# Fitting a nanobody to a DUF3565 protein

The nanobody covers a surface made mostly of loops, with a few strand residues, on a DUF3565 domain-containing protein from Hyphomicrobiales. This surface combines a hydrophobic patch with exposed backbone that offers hydrogen bonds.

Target sequence: MWRLVVEAPFEEDIELAVIDDEGIHALIFPCQRLSGGWANALTGEMLEVHPTHWRAWKMQRCDACDLH

Starting nanobody: EVQLVESGGGLVQPGGSLRLSCAASGFTISNSYMAWFRQAPGKEREGVSGIDVSGSITYYADSVKGRFTISSDNAKNTVYLQMNSLRPEDTAVYYCARNVIYLTSSRGSKIKTYWGKGTLVTVSS

A model of the two together, with the target as the first chain:
């Protein structure tokens, strides 16, 4: 299910990883591809990371919608 | 230096509740993204819930949403997973995790994930 990072969509919540000979090293928070690089989707902060692979972010955000 | 120690696992009947704890040392959780993962026998490790502690932004897998609640206590440097309405399918070893991004002078950045040893949760009648 991991795809090459060059295929990553822009401005969507995704999981990023570095896959190397030691294994899969994934960020455990949602990320986004932006024109300037990679960002933490929660905070908007730019990440200094060189991912190799991506996949769709699978976790759902907080149940804050229950407050409606 | 960085350590994560999970506790609170055990044997519980379907419909029961457990509260898992992840005590952190070697770093302060207040500016961290922390997550719980689980691994059942013969299955891949999967994400269960995560929290950006600074903003209290939480995430849940579809299978646990509405039943599990992640929280943190910065004074105790501890993250919790309250598990309610437990089902046999929740049986797994539960792991606490934290990311670190390293910058290196020649190869750019690397991602390291610190894992706890895990705590076993068994849901069985």
């Amino acid at each position: 299910m991991w795809r090459l990072v060059v295929e990553a969509p822009f401005e969507e919540d995704i999981e990023l990883a570095v896959i190397d000979d030691e294994g899969i090293h994934a960020l455990i928070f949602p990320c986004q591809r932006l024109s300037g690089g990679w960002a933490n989707a929660l905070t908007g902060e730019m990440l200094e990371v060189h991912p190799t692979h991506w996949r769709a972010w699978k976790m759902q955000r907080c149940d804050a919608c229950d407050l409606h | 230096e960085v350590q994560l120690v999970e506790s609170g696992g055990g044997l519980v009947q379907p419909g029961g509740s457990l509260r898992l704890s992840c005590a952190a040392s070697g770093f302060t959780i207040s500016n961290s993204y922390m997550a719980w993962f689980r691994q059942a026998p013969g299955k891949e490790r999967e994400g269960v819930s995560g929290i950006d502690v600074s903003g209290s932004i939480t995430y849940y897998a579809d299978s646990v949403k509405g039943r599990f609640t992640i929280s943190s206590d910065n004074a105790k440097n501890t993250v919790y997973l309250q598990m309610n309405s437990l089902r046999p399918e929740d049986t797994a070893v539960y792991y606490c995790a934290r990311n670190v991004i390293y910058l290196t002078s020649s190869r750019g950045s690397k991602i390291k994930t610190y894992w706890g040893k895990g705590t076993l949760v068994t849901v069985s009648s």

Numbering is sequential along each chain and follows no antibody scheme. The target's hydrophobic patch includes L27, I28, F29, P30 and L42. The binder's CDR3 loop also reaches target E48 to H50, while its CDR2 and the adjoining framework run along target M59 to C62. All structures and binding effects here are a computer model's presumably reasonable guesses, not measurements.

## Variant 1

Problem: Binder Y33, in CDR1, hydrogen-bonds to the target's I28 backbone and touches I28, F29 and L42. Binder Y59, in CDR2, lies across target P30, L42, W57 and M59 to R61. What follows from Y33→V + Y59→K?

Solution: Predicted binding is greatly reduced, and the binder cannot be placed reliably. Losing the Y33 hydrogen bond or bringing a charge near hydrophobic residues could each hurt, but the pair does not separate them.

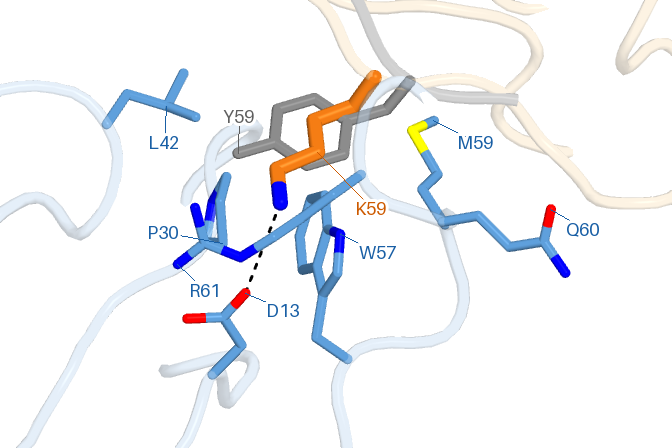
Binder Y59→K near target P30, L42, W57 and M59, with the old side chain gray, the new one orange and target residues blue. These views use one predicted model apiece and draw its polar contacts as dashes; the description keeps to bonds found in a majority of the models.

## Variant 2

Problem: Binder T113, in CDR3, only grazes target A26. How does T113→N fare?

Solution: It reduces predicted binding. Asparagine brushes target A26 and I28, contacts too faint to explain the loss.

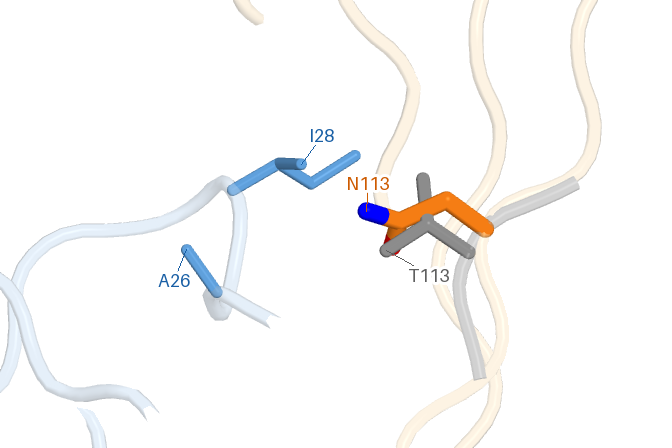
Binder T113→N beside target A26 and I28.

## Variant 3

Problem: What if T113→F replaces the same light contact between the binder and target A26 with an aromatic ring?

Solution: Again predicted binding is reduced, this time without a dependable model of the complex. With a polar and an aromatic replacement both losing, threonine's small, branched shape may suit the binder's local structure.

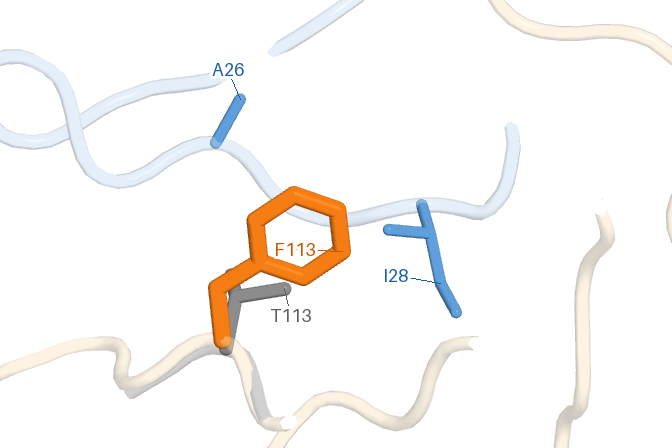
Binder T113→F beside target A26 and I28.

## Variant 4

Problem: Binder T58, in CDR2, shares a backbone hydrogen bond with target C62, and binder A97, at the base of CDR3, skims target I28. What does T58→L + A97→V do?

Solution: Predicted binding is reduced, and the binder sits differently. Its L58 meets target F29 instead of bonding to C62, while its V97 still skims target I28. Binder Y59 and T113 gain hydrogen bonds to the target backbone, and binder K112 forms a salt bridge with target E22. However, binder Y33, D52 and I57 all leave target L42, a loss the new bonds may not repay.

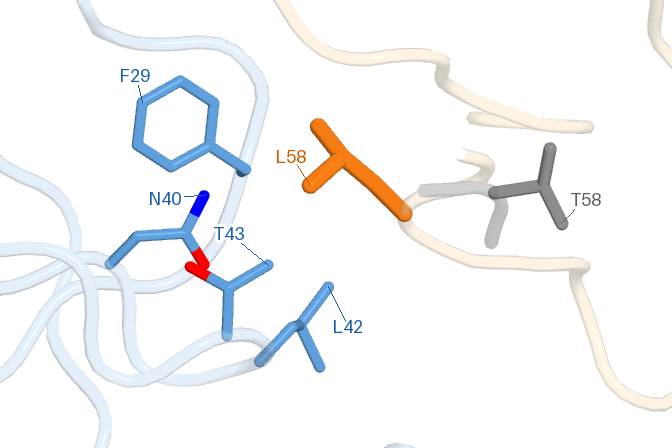
Binder T58→L near target F29, N40, L42 and T43, with the old binder superimposed on the new pose.

## Variant 5

Problem: Binder Y33 covers target I28, F29 and L42, whereas binder A97 hardly reaches I28. Y33→I + A97→F removes one ring and adds another. What is the effect?

Solution: The pair reduces predicted binding and leaves the binder's position uncertain. Isoleucine cannot supply tyrosine's hydrogen bond, and phenylalanine may crowd the base of CDR3. Either could be responsible.

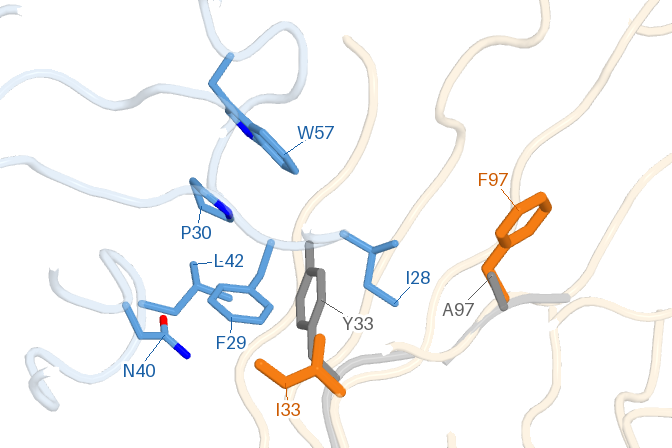
Binder Y33→I + A97→F near target I28, F29, P30 and L42.

## Variant 6

Problem: Binder N99, in CDR3, rests against target L27 and I28 and hydrogen-bonds to the backbone of target A26 and I28. N99→D keeps the shape and adds a charge. Does it matter?

Solution: Yes, predicted binding is reduced. Aspartate keeps the packing and the bond to target I28 but loses the one to A26. Elsewhere, binder Y59 gains a hydrogen bond to target R61, and binder I111 leaves target V49. A likely cause is that asparagine can donate a hydrogen bond to a backbone carbonyl, which a charged carboxylate cannot.

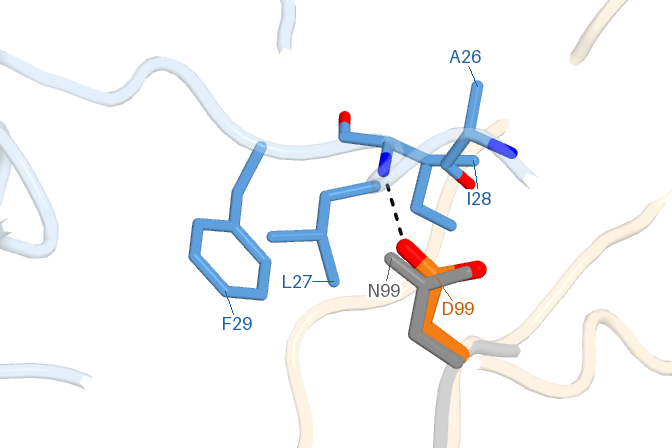
Binder N99→D with target A26 to F29.

## Variant 7

Problem: Binder S109, in CDR3, hydrogen-bonds to the target backbone at E48 and H50 and touches V49 between them. Binder T113 grazes target A26. What comes of S109→N + T113→H?

Solution: Predicted binding is sharply reduced, with no trustworthy complex to inspect. Asparagine may be too long for serine's place against the backbone, but other replacements of binder T113 lose on their own, so the blame cannot be assigned.

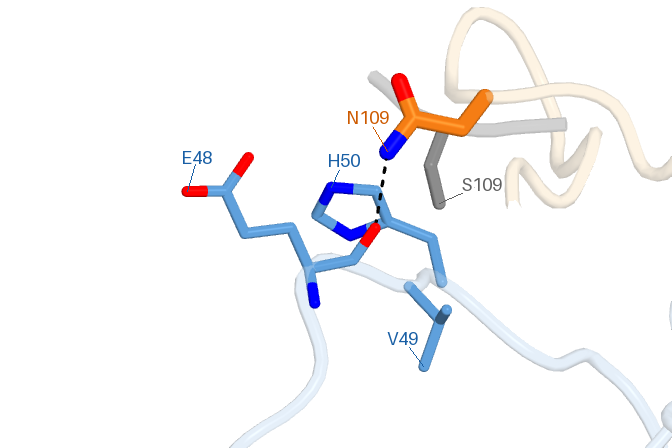
Binder S109→N with target E48, V49 and H50.

## Variant 8

Problem: Binder Y59 spans target P30, L42, W57 and M59 to R61. How does the larger ring of Y59→W perform?

Solution: It reduces predicted binding. Tryptophan keeps target P30, L42, W57 and M59 but gives up Q60 and R61, and binder D52 parts from target L42. The extra bulk may keep CDR2 from settling closely.

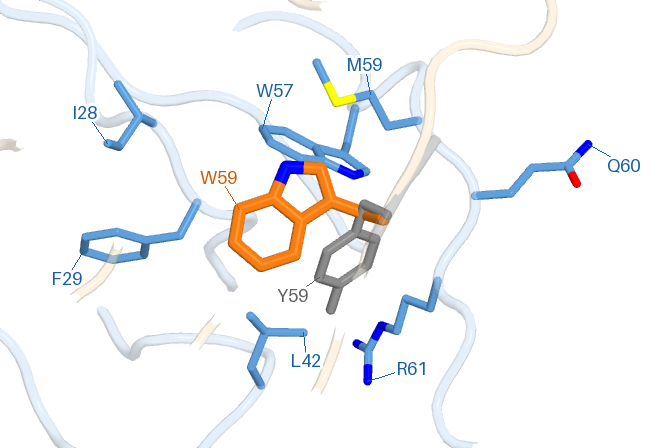
Binder Y59→W among target L42, W57, M59, Q60 and R61.

## Variant 9

Problem: Binder I111, in CDR3, nestles among target V18, H25, L27 and V49. What happens with I111→Y?

Solution: Predicted binding is reduced, and no reliable arrangement emerges. This largely hydrophobic site probably fits a compact aliphatic group better than a long ring with a polar tip.

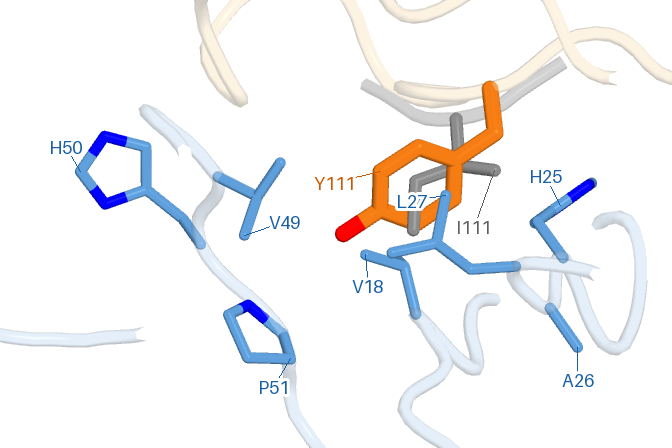
Binder I111→Y among target V18, H25, L27 and V49.

## Variant 10

Problem: Binder L103, in CDR3, leans on target E48. Does moving its branch point with L103→I make a difference?

Solution: Predicted binding is essentially unchanged. Isoleucine makes the same contact, suggesting that exact shape matters little here. The starting nanobody remains the best design so far.

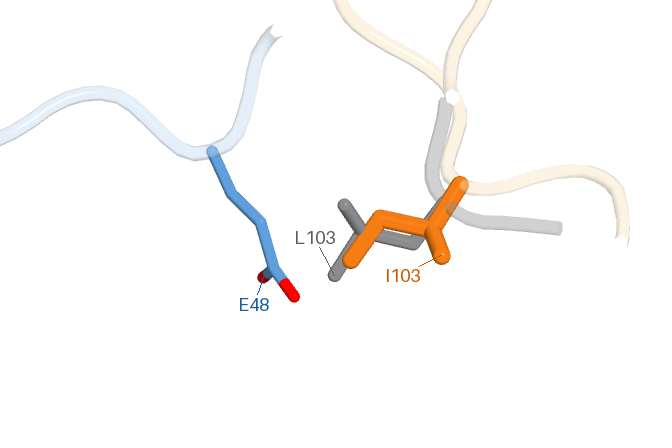
Binder L103→I beside target E48.

## Variant 11

Problem: Binder D52, in CDR2, lies against target L42. What does D52→Q bring?

Solution: Predicted binding is improved. Glutamine still touches target L42, while binder I111 trades target V18 for A26. A neutral amide is probably easier than a charged carboxylate to place beside leucine, because it gives up its surrounding water more cheaply. The edit is carried forward.

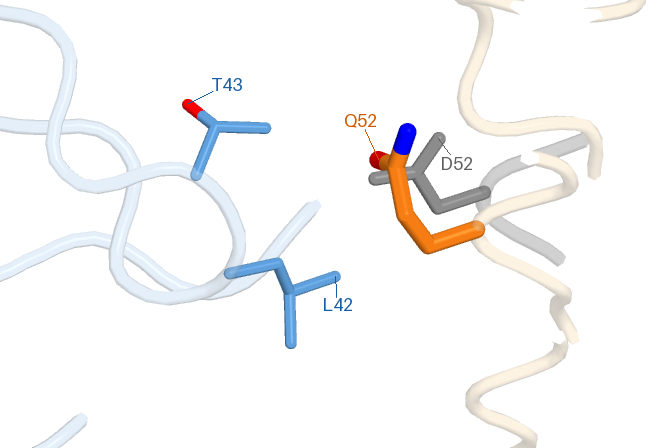
Binder D52→Q beside target L42 and T43.

## Variant 12

Problem: In the best design so far, binder Y59 still covers target P30, L42, W57 and M59 to R61. What results from Y59→T?

Solution: The edit improves predicted binding and is kept. Threonine touches only target M59. Binder Y60 gains contact with target C65 and binder I111 regains target V18, while binder I57 leaves target R61. A small, neutral side chain may let its neighbors seat more comfortably, so a broad footprint need not mean a good fit.

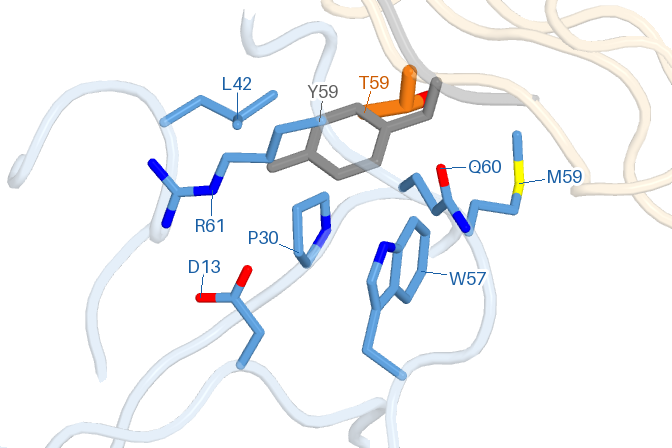
Binder Y59→T near target P30, L42, W57 and M59.

## Variant 13

Problem: Binder T59 touches target M59, and binder K112, in CDR3, has no consistent partner on the target. Where does T59→Y + K112→S lead?

Solution: Predicted binding is reduced. Tyrosine recovers its broad contacts and binder I57 returns to target R61, but binder D62, S109 and I111 lose their packing against target Q60, V49 and V18, respectively. The previous variant points to tyrosine as the likely cause, though serine may contribute.

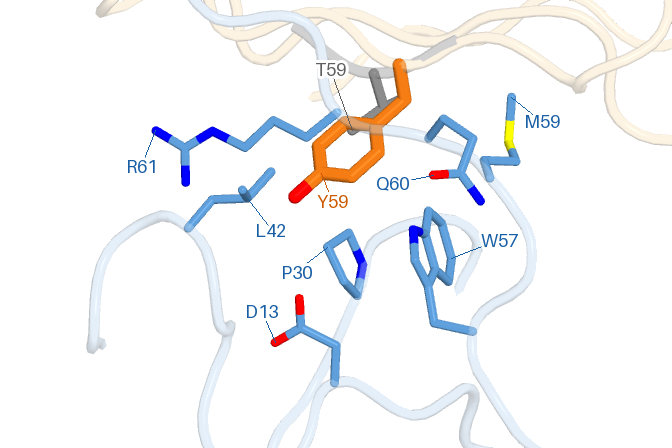
Binder T59→Y near target P30, L42, W57 and M59.

## Variant 14

Problem: Binder G50, in CDR2, just reaches target M59. What does one added methyl group, G50→A, do?

Solution: It greatly reduces predicted binding, and the complex can no longer be modelled with confidence. There may be no room for a side chain, either against the target or within the nanobody.

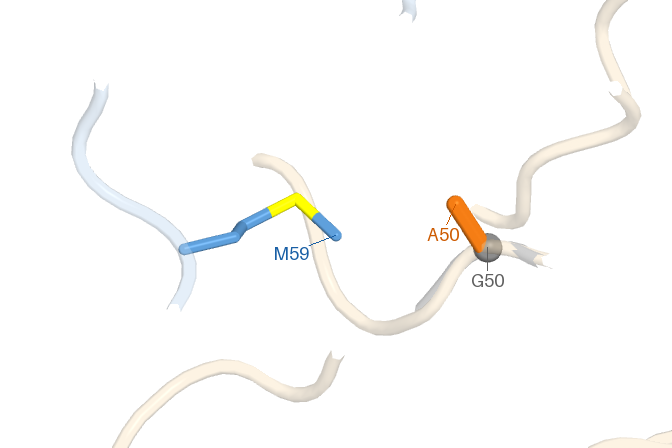
Binder G50→A beside target M59.

## Variant 15

Problem: Binder N99 bonds to the target backbone at A26 and I28 and contacts target L27 and I28. How does N99→Y fare beside these hydrophobic residues?

Solution: Predicted binding is severely reduced, with no credible placement of the binder. The ring probably cannot fit where the small amide meets the backbone. Together with the aspartate result, this suggests that both size and hydrogen-bond donation matter.

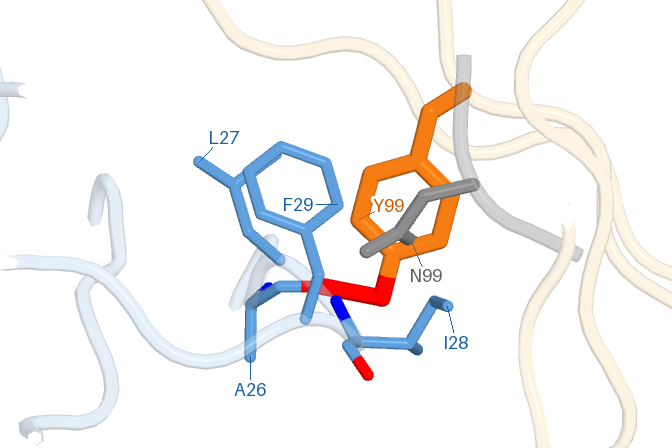
Binder N99→Y with target A26 to F29.

## Variant 16

Problem: Binder I57, in CDR2, contacts target L42, and binder R98, in CDR3, brushes target I28. What is the effect of I57→M + R98→W?

Solution: Predicted binding is improved, and both edits are kept. Each new residue touches the target much as the old one does. Elsewhere, binder Y33 gains target P30, binder I101 gains target L47, and the backbone of binder S106 hydrogen-bonds to target H50. Binder Y60 loses target C65, and binder N99 its bond to target I28. Flexible methionine may fit the patch better, or tryptophan may adjust CDR3, but neither is tested alone.

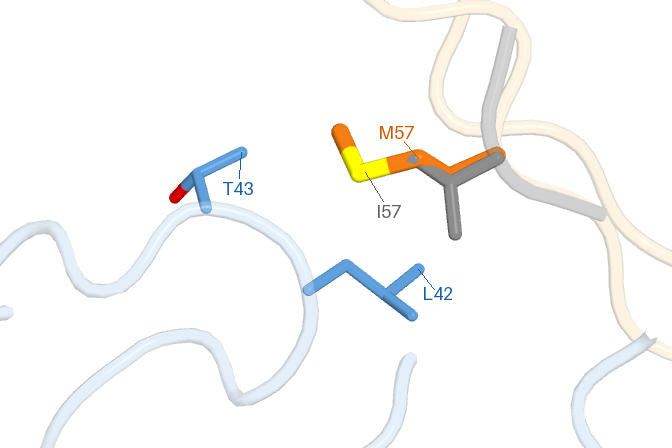
Binder I57→M beside target L42 and T43.

## Variant 17

Problem: Binder S56, in CDR2, makes no lasting contact with the target. What does S56→G change?

Solution: Predicted binding stays about the same. Glycine is also clear of the target, and the loop seems to tolerate its flexibility. The edit is not kept.

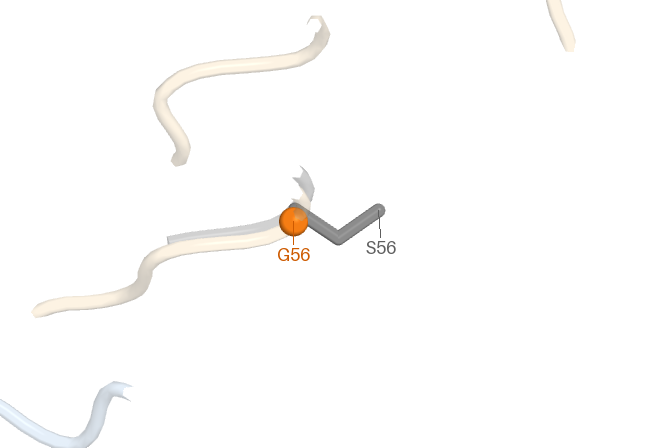
Binder S56→G, with no target residue near enough to show.

## The best design

Variant 16 is the best overall, carrying D52→Q + I57→M + Y59→T + R98→W. Its predicted binding is greatly improved over the start, and its interface is modelled with confidence.

Final sequence: EVQLVESGGGLVQPGGSLRLSCAASGFTISNSYMAWFRQAPGKEREGVSGIQVSGSMTTYADSVKGRFTISSDNAKNTVYLQMNSLRPEDTAVYYCAWNVIYLTSSRGSKIKTYWGKGTLVTVSS

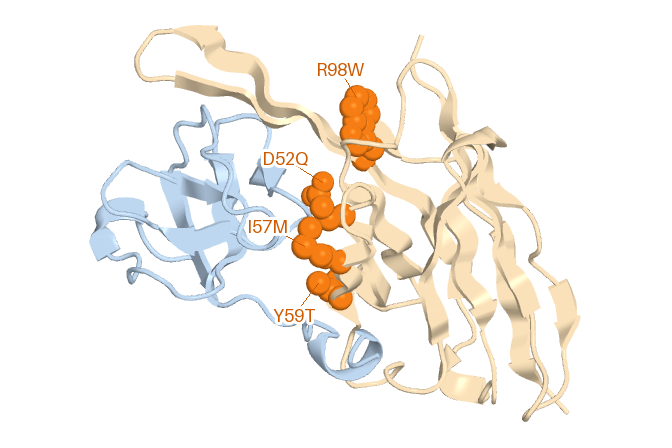
The whole final complex, with the target pale blue, the binder pale orange and side chains that differ from the start as orange spheres.

## What this target wants from a binder

The predictions favor uncharged cover over the target's hydrophobic patch. Binder Y33 spreads its ring over target I28, F29, P30 and L42, supported by binder F37 on I28 and binder M57 on L42. At binder position 52, glutamine is preferred to aspartate, and in the final model it also hydrogen-bonds to target N40. The binder's aliphatic I101 and I111 cover target L27 and its neighbors. Binder M57 and W98 are supported only as a pair.

Along exposed target backbone, the predictions favor small polar side chains: binder N99 at target A26, and binder S109 at target H50. Binder T58 and Y60 pair backbone to backbone with target C62 and Q60, while binder D62 and K65 add hydrogen bonds to that glutamine. At binder position 59, threonine is preferred to tyrosine or tryptophan.

The predictions argue against even a methyl group at binder position 50, aspartate or tyrosine at 99, tyrosine at 111, and asparagine or phenylalanine at 113. Replacing binder Y33 also looks risky, although that evidence comes only from paired edits.